The target is a cupin from Halieaceae, a member of a protein family known for its small beta-barrel fold.

Target sequence: MRAFASSFDTNDIEWHHIKGEPGDAYNLDYEYSLLGYDLGAGKLDMMMRFRPGGGYCEPHSHIAATSIMILQGEQHLEEQLPDGGVKKIVRKAGEYALTGRDALPHLETGGPDGAVILLSLQTDTGILFEAFDPTFNKLFDFSIEDMVERWEGR

The binder is a 71-residue minibinder.

Starting sequence: SYKEYLKFVKKYLIELKNAGVDVDEDFIKLFDKIDTKDLTKARIVIRLAKILEISERRAFEILEKGYKEAQ

This is the structural model for those sequences.
């Protein structure tokens, strides 16, 4: 078990900024903070932040049971439907959702004023989510240990 | 197979090291272990991206393209 934060205050926690490259199919541009994890319990807590005028996070789908709490702004999702259509979802500050293995792959970004989102993840296998390319072909699974590796190499 | 993919990645890392890129020898040695559970694609991509100072998506693309061409 390791904890990296004891607060949800965006000014008191450490952030890792993830940016894409010029010419990418979408503007990868977001921040996350790894709050803590427990490998034996299959647990990971994190924050995500989208700045106003910012971009998207990596195309992904959830595998872990994920509690989502919108703390500030709006979460905007574009879910990829099996028939090739797109479903748009907006969650506003104060809203809660529980998502997991049955969730569709999606693009995710913030609303006009950005977003701050708390995510609490629980997994039986250690896998948190699946990563996809911009045309939604699967790239790889992403585990708690992979998230820790990315966080510690920030 | 995934084992063939890992052989390709090990070769690529050695080529980078021989070309002067700072590749951790302990990372290369992981590819010699019989049990490669610690060598997920995500782990490889994260480390390669840091080594090359590029995005993880770009690191993944380099590996996938290189592997496809080596087949």

The site combines a target strand carrying Leu139, Phe140 and Phe142, a helix carrying Asp146, Glu149 and Arg150, and an acidic loop with Glu21 and Asp24. Every structure and outcome here comes from computation, with nothing measured at the bench. Each mutant is built on and compared with the template, the best design so far.

## Mutant 1

What do S55R and F60V do together?

Prediction: Computed binding goes down. In the template, loop residue Ser55 hydrogen-bonds through the backbone with target Glu21, while Phe60 in helix 4 rests against target Leu139 and Phe140. Valine may be too short to reach them, but the mutant has no reliable pose to check.

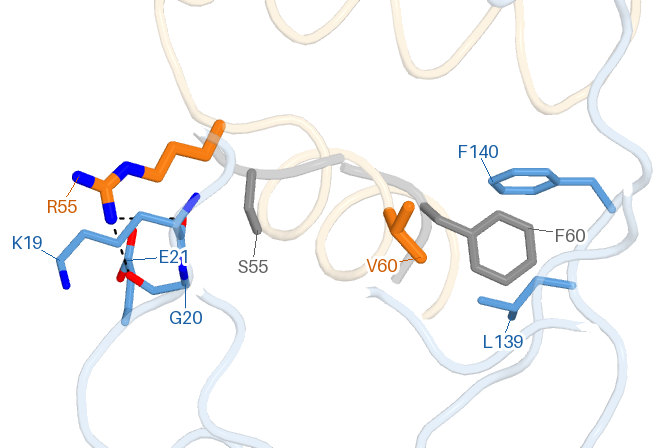
S55R and F60V near target Glu21, Leu139 and Phe140, with old side chains gray, new ones orange and target residues blue. These views use one predicted model apiece and draw its polar contacts as dashes; a bond that most other predictions lack is treated as absent in the text.

## Mutant 2

What if S55R is paired with E56D?

Prediction: Predicted affinity decreases sharply. Binder Glu56, in helix 4, forms a salt bridge with target Arg150. The shorter aspartate might miss it, though the placement is uncertain and S55R could also be responsible.

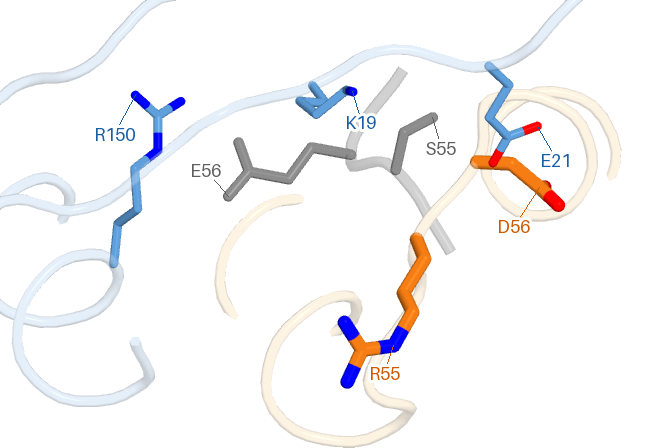
S55R and E56D, overlaid on the template pose, near target Glu21 and Arg150.

## Mutant 3

How do I46K and F60L fare?

Prediction: The model finds binding far less likely. Ile46, in binder helix 3, nestles among target Phe142, Asp146, Glu149 and Arg150. Burying a charge there is probably costly, but no convincing complex emerges, and leucine's share is unknown.

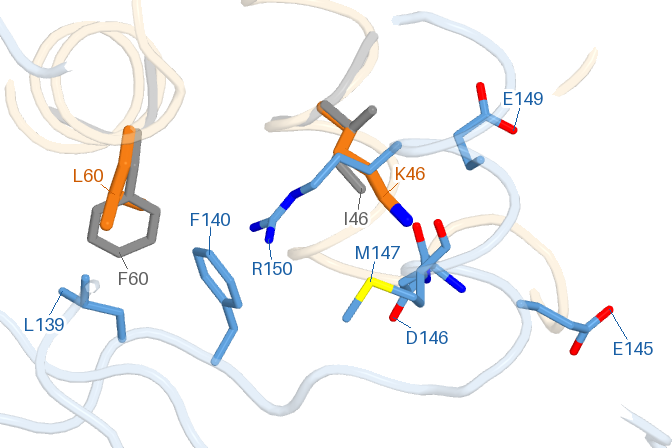
I46K and F60L, overlaid on the template pose, near target Phe140, Asp146 and Arg150.

## Mutant 4

What does E4S do?

Prediction: Computed binding holds about steady. Neither glutamate nor serine at this helix 1 position makes lasting contact with the target.

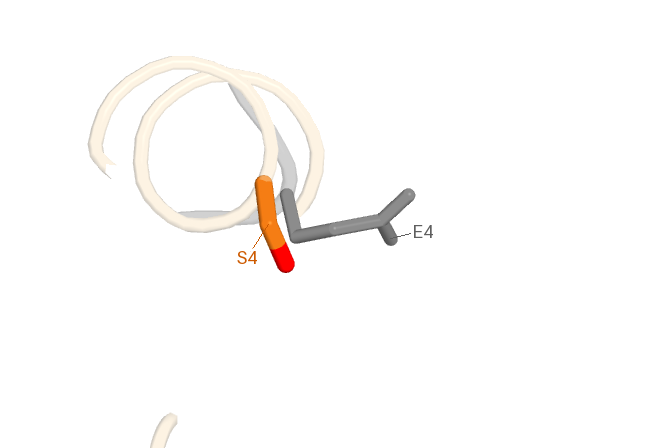
E4S, with no target residue close enough to draw.

## Mutant 5

What happens with A42H?

Prediction: It is expected to hurt badly. Ala42, in binder helix 3, tucks against target Phe140, Phe142 and Asp146. The model cannot settle on a pose with histidine, suggesting too little room for a ring.

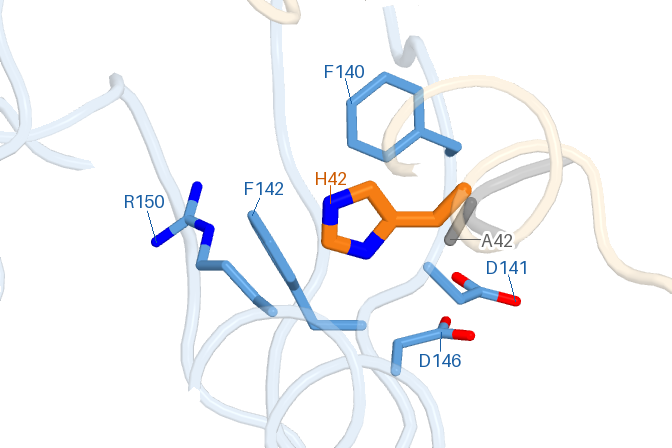
A42H beside target Phe140, Phe142 and Asp146.

## Mutant 6

And A42M with F60M?

Prediction: Predicted affinity decreases. Both binder positions normally touch target Phe140. Methionine is greasy and flexible, but it may crowd position 42 and lack the flat face useful at 60. The unresolved pose leaves both possibilities open.

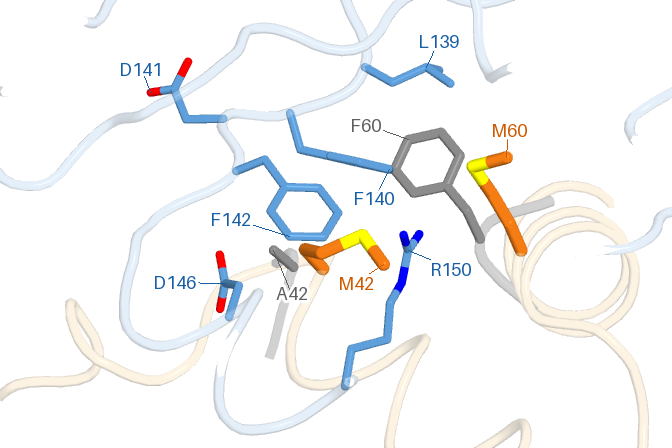
A42M and F60M near target Leu139, Phe140 and Phe142.

## Mutant 7

What about T40E with A42M?

Prediction: Computed binding drops steeply, and the docking becomes unreliable. Thr40, in a binder loop, hydrogen-bonds to target Asp146. Glutamate would swap that donor for a repelling charge, plausibly adding to crowding at 42.

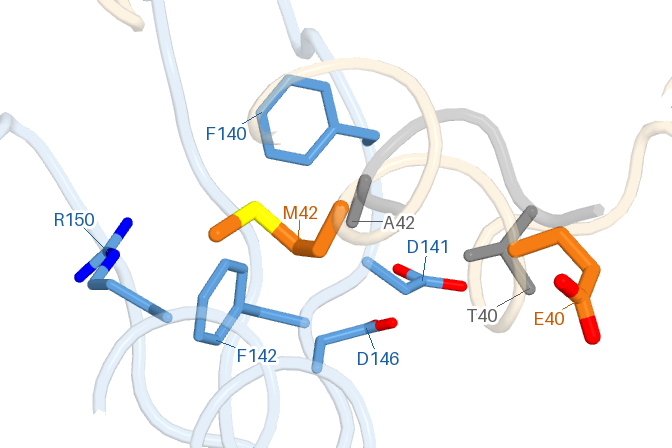
T40E and A42M, overlaid on the template pose, near target Phe142 and Asp146.

## Mutant 8

What comes of R47H and S55D?

Prediction: Binding is less likely, by the model. In helix 3, Arg47's salt bridge to target Glu149 gives way to a hydrogen bond from histidine. Binder Asp55 touches target Leu28 but sits near the like charges of Glu21 and Asp24, without serine's backbone hydrogen bond. Binder Arg43 also loses its salt bridge to target Asp146, and Ile46 its contact with Glu149. Both changes seem to worsen the charge match.

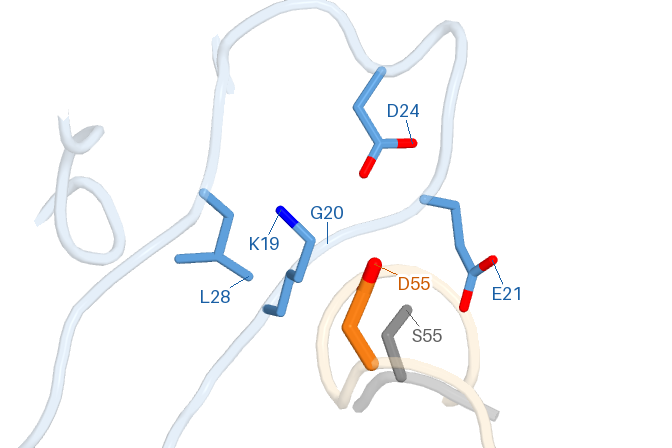
S55D near target Glu21, Asp24 and Leu28.

## Mutant 9

How does I54H combine with F60V?

Prediction: The pair is expected to hurt a great deal. Binder loop residue Ile54 only grazes target Glu21, and valine removes the ring that meets target Leu139 and Phe140. With no dependable pose, the effects cannot be separated.

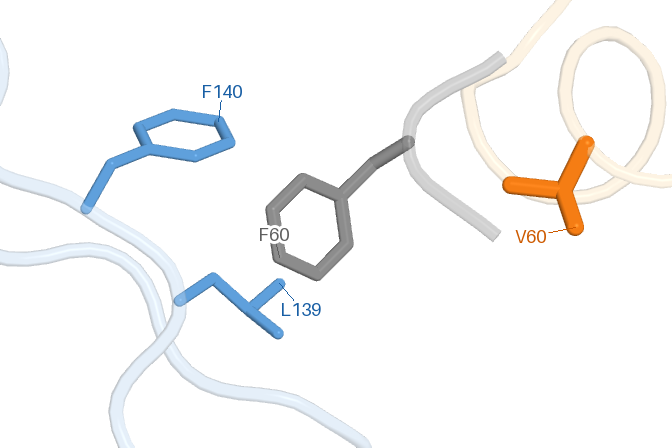
F60V, overlaid on the template pose, near target Leu139 and Phe140.

## Mutant 10

What does I54E do alone?

Prediction: Predicted affinity falls sharply, and no clear pose remains. Isoleucine's faint contact does not explain this. Glutamate might repel target Glu21, or Ile54 might support the binder's own fold, which would also fit the histidine result.

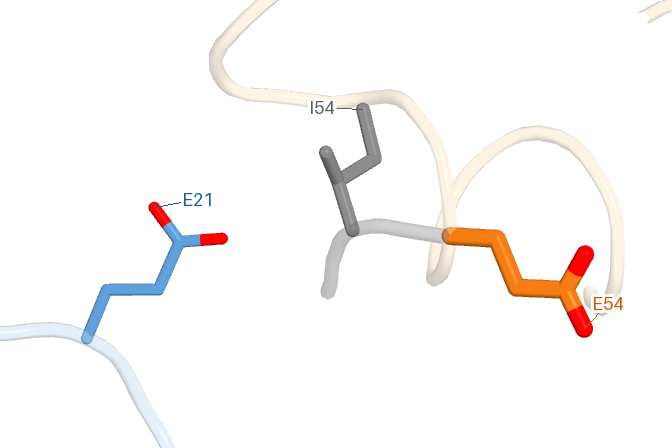
I54E, overlaid on the template pose, near target Glu21.

## Mutant 11

What is the effect of A42Y?

Prediction: Computed binding goes far down, with no trustworthy placement. Like histidine, tyrosine probably overfills the space alanine occupies against target Phe140, Phe142 and Asp146, despite the aromatic neighbors.

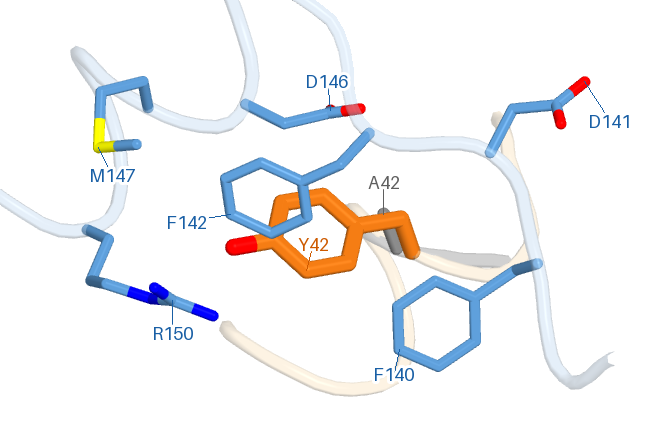
A42Y, overlaid on the template pose, near target Phe140, Phe142 and Asp146.

## Mutant 12

How do K41Y and E56R play out?

Prediction: By the model, binding is much less likely. Lys41, in binder helix 3, leans on target Phe140. Reversing the charge at 56 would turn the salt bridge with target Arg150 into repulsion, but the pose is uncertain and tyrosine may contribute too.

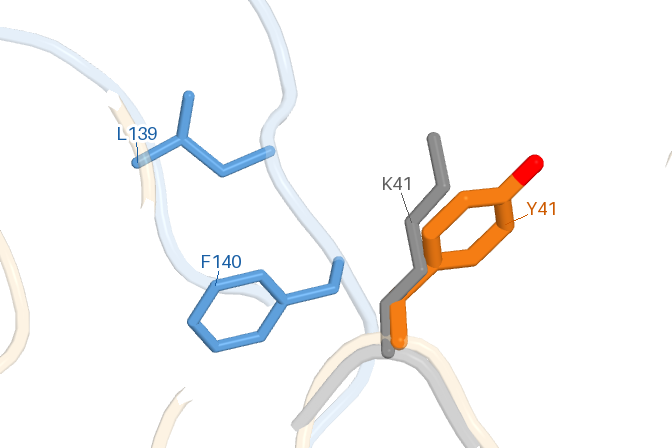
K41Y, overlaid on the template pose, near target Leu139 and Phe140.

## Mutant 13

What follows from A42R and F60L?

Prediction: A large decrease in predicted affinity follows, with no settled pose. Arginine could in principle pair with target Asp146, but is probably too bulky for alanine's niche. Leucine also removes the ring beside target Phe140.

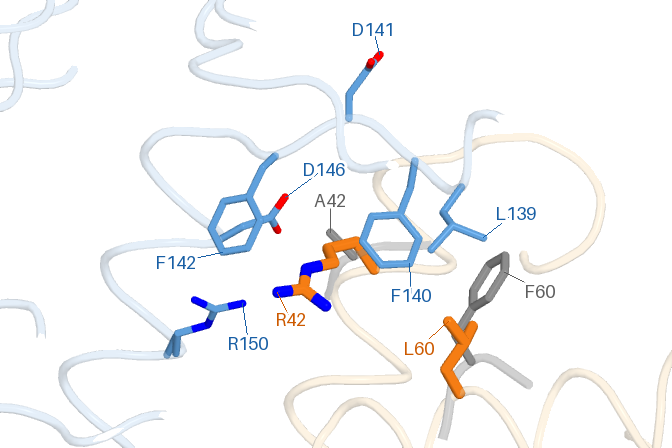
A42R and F60L near target Phe140, Phe142 and Asp146.

## Mutant 14

What do T36Q and T40S bring?

Prediction: Computed binding goes up, and this mutant becomes the template. Binder Ser40 keeps threonine's hydrogen bond to target Asp146, while loop position 36 has no steady target contact before or after. Elsewhere, binder Arg57 gains a hydrogen bond to target Tyr26. A subtle repositioning may be responsible, though neither change can be credited alone.

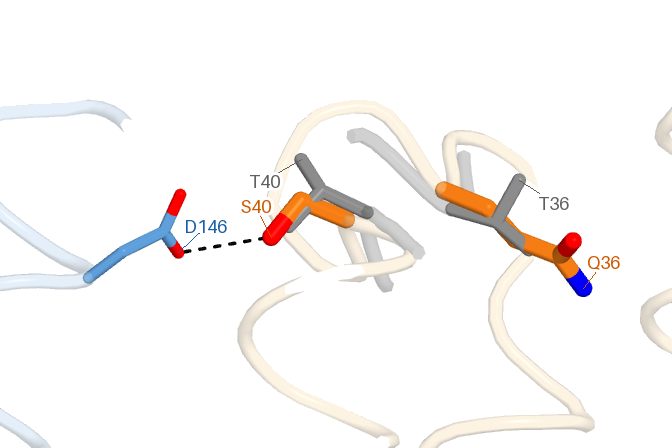
T36Q and T40S, with target Asp146.

## Mutant 15

What does K50R do?

Prediction: It is expected to help, and joins the template. Lys50, in binder helix 3, touches target Gly153 and hydrogen-bonds to its backbone. Arginine still touches Gly153, and forms both a salt bridge and a backbone hydrogen bond with target Glu149. Its broad, charged tip probably lets it engage side chain and backbone together.

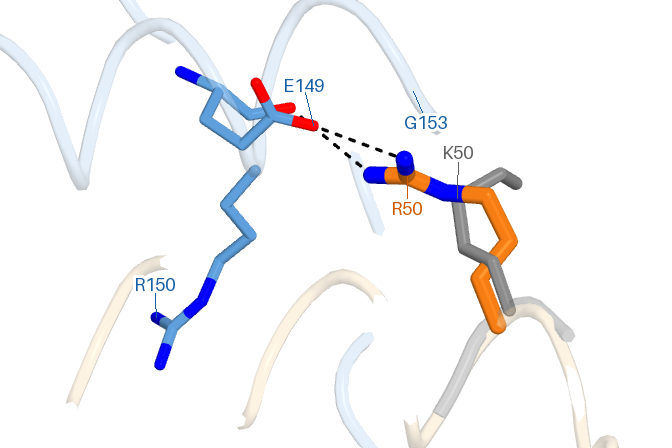
K50R beside target Glu149, Arg150 and Gly153.

## Mutant 16

What happens with I46S?

Prediction: Predicted affinity plunges, and the model loses confidence in the pose. Small, polar serine presumably cannot replace isoleucine's packing against target Phe142 and the neighboring helix. Together with the lysine mutant, this points to a need for nonpolar bulk.

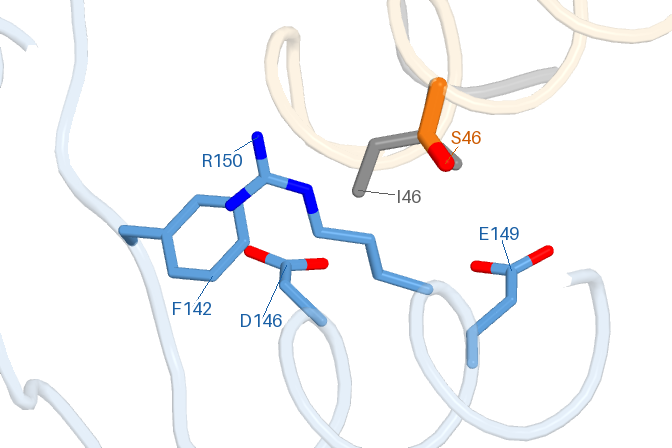
I46S among target Phe142, Asp146, Glu149 and Arg150.

## Mutant 17

How do R58H and F60Y fare?

Prediction: Binding is more likely, by the model, and both changes enter the template. In binder helix 4, Arg58's salt bridges to target Glu21 and Asp24 are replaced by histidine's hydrogen bond and packing with Glu21. Binder Tyr60 retains the contacts with target Leu139 and Phe140. Close fit may outweigh charge pairing here, but either change could drive the gain.

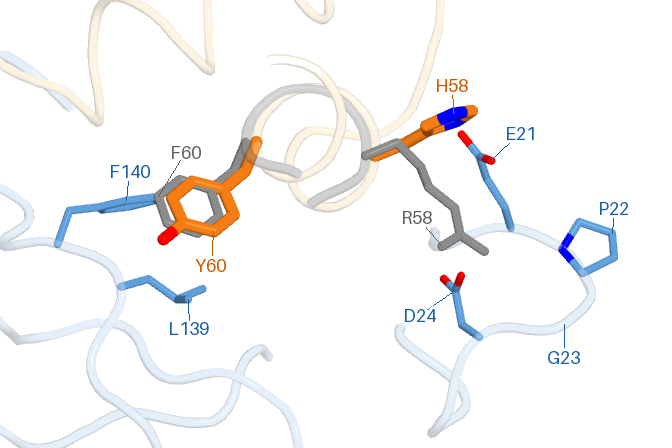
R58H and F60Y near target Glu21, Asp24, Leu139 and Phe140.

## Mutant 18

What about E4S with D35N?

Prediction: Computed binding is essentially unchanged, so the template stays. Neither binder position, in helix 1 or the loop, engages the target consistently before or after losing its negative charge.

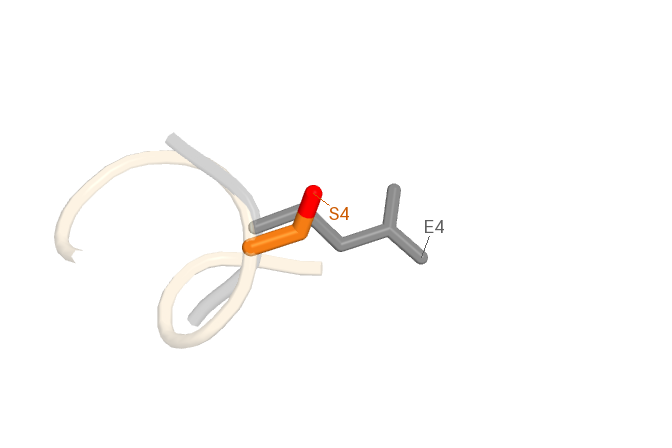
E4S, with no target residue near enough to show.

## What this target wants

The best design carries T36Q, T40S, K50R, R58H and F60Y. Its predicted binding is far better than the starting design's, and its modelled interface is confident.

Final sequence: SYKEYLKFVKKYLIELKNAGVDVDEDFIKLFDKIDQKDLSKARIVIRLARILEISERHAYEILEKGYKEAQ

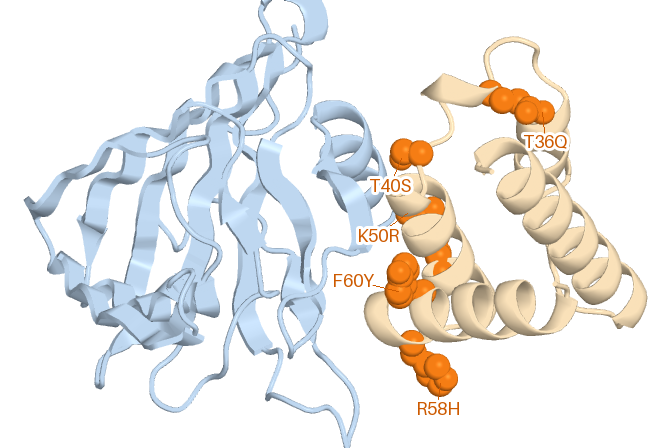
The final complex, with the target pale blue, the binder pale orange and changed side chains as orange spheres.

The predictions favor a snug nonpolar center on the binder: tiny Ala42 against target Phe140 and Phe142, bulky Ile46 between Phe142 and the target helix, and Lys41 lying along Phe140. An aromatic ring at binder position 60, facing target Leu139 and Phe140, also appears preferred, although it is never changed alone.

Around that center, they favor a hydroxyl at binder position 40 for target Asp146, arginines at 47 and 50 for Glu149, and glutamate at 56 for Arg150. Toward the target's acidic loop, the best design offers Ser55 and His58 to Glu21, and Arg57 to Asp24.

The model argues against enlarging binder position 42, putting polar or charged residues at 46, or replacing Ile54. Changes from paired mutants are less certain, but acids at 40 or 55 and arginine at 55 or 56 look best avoided. The changes tried at 4 and 35 make little predicted difference.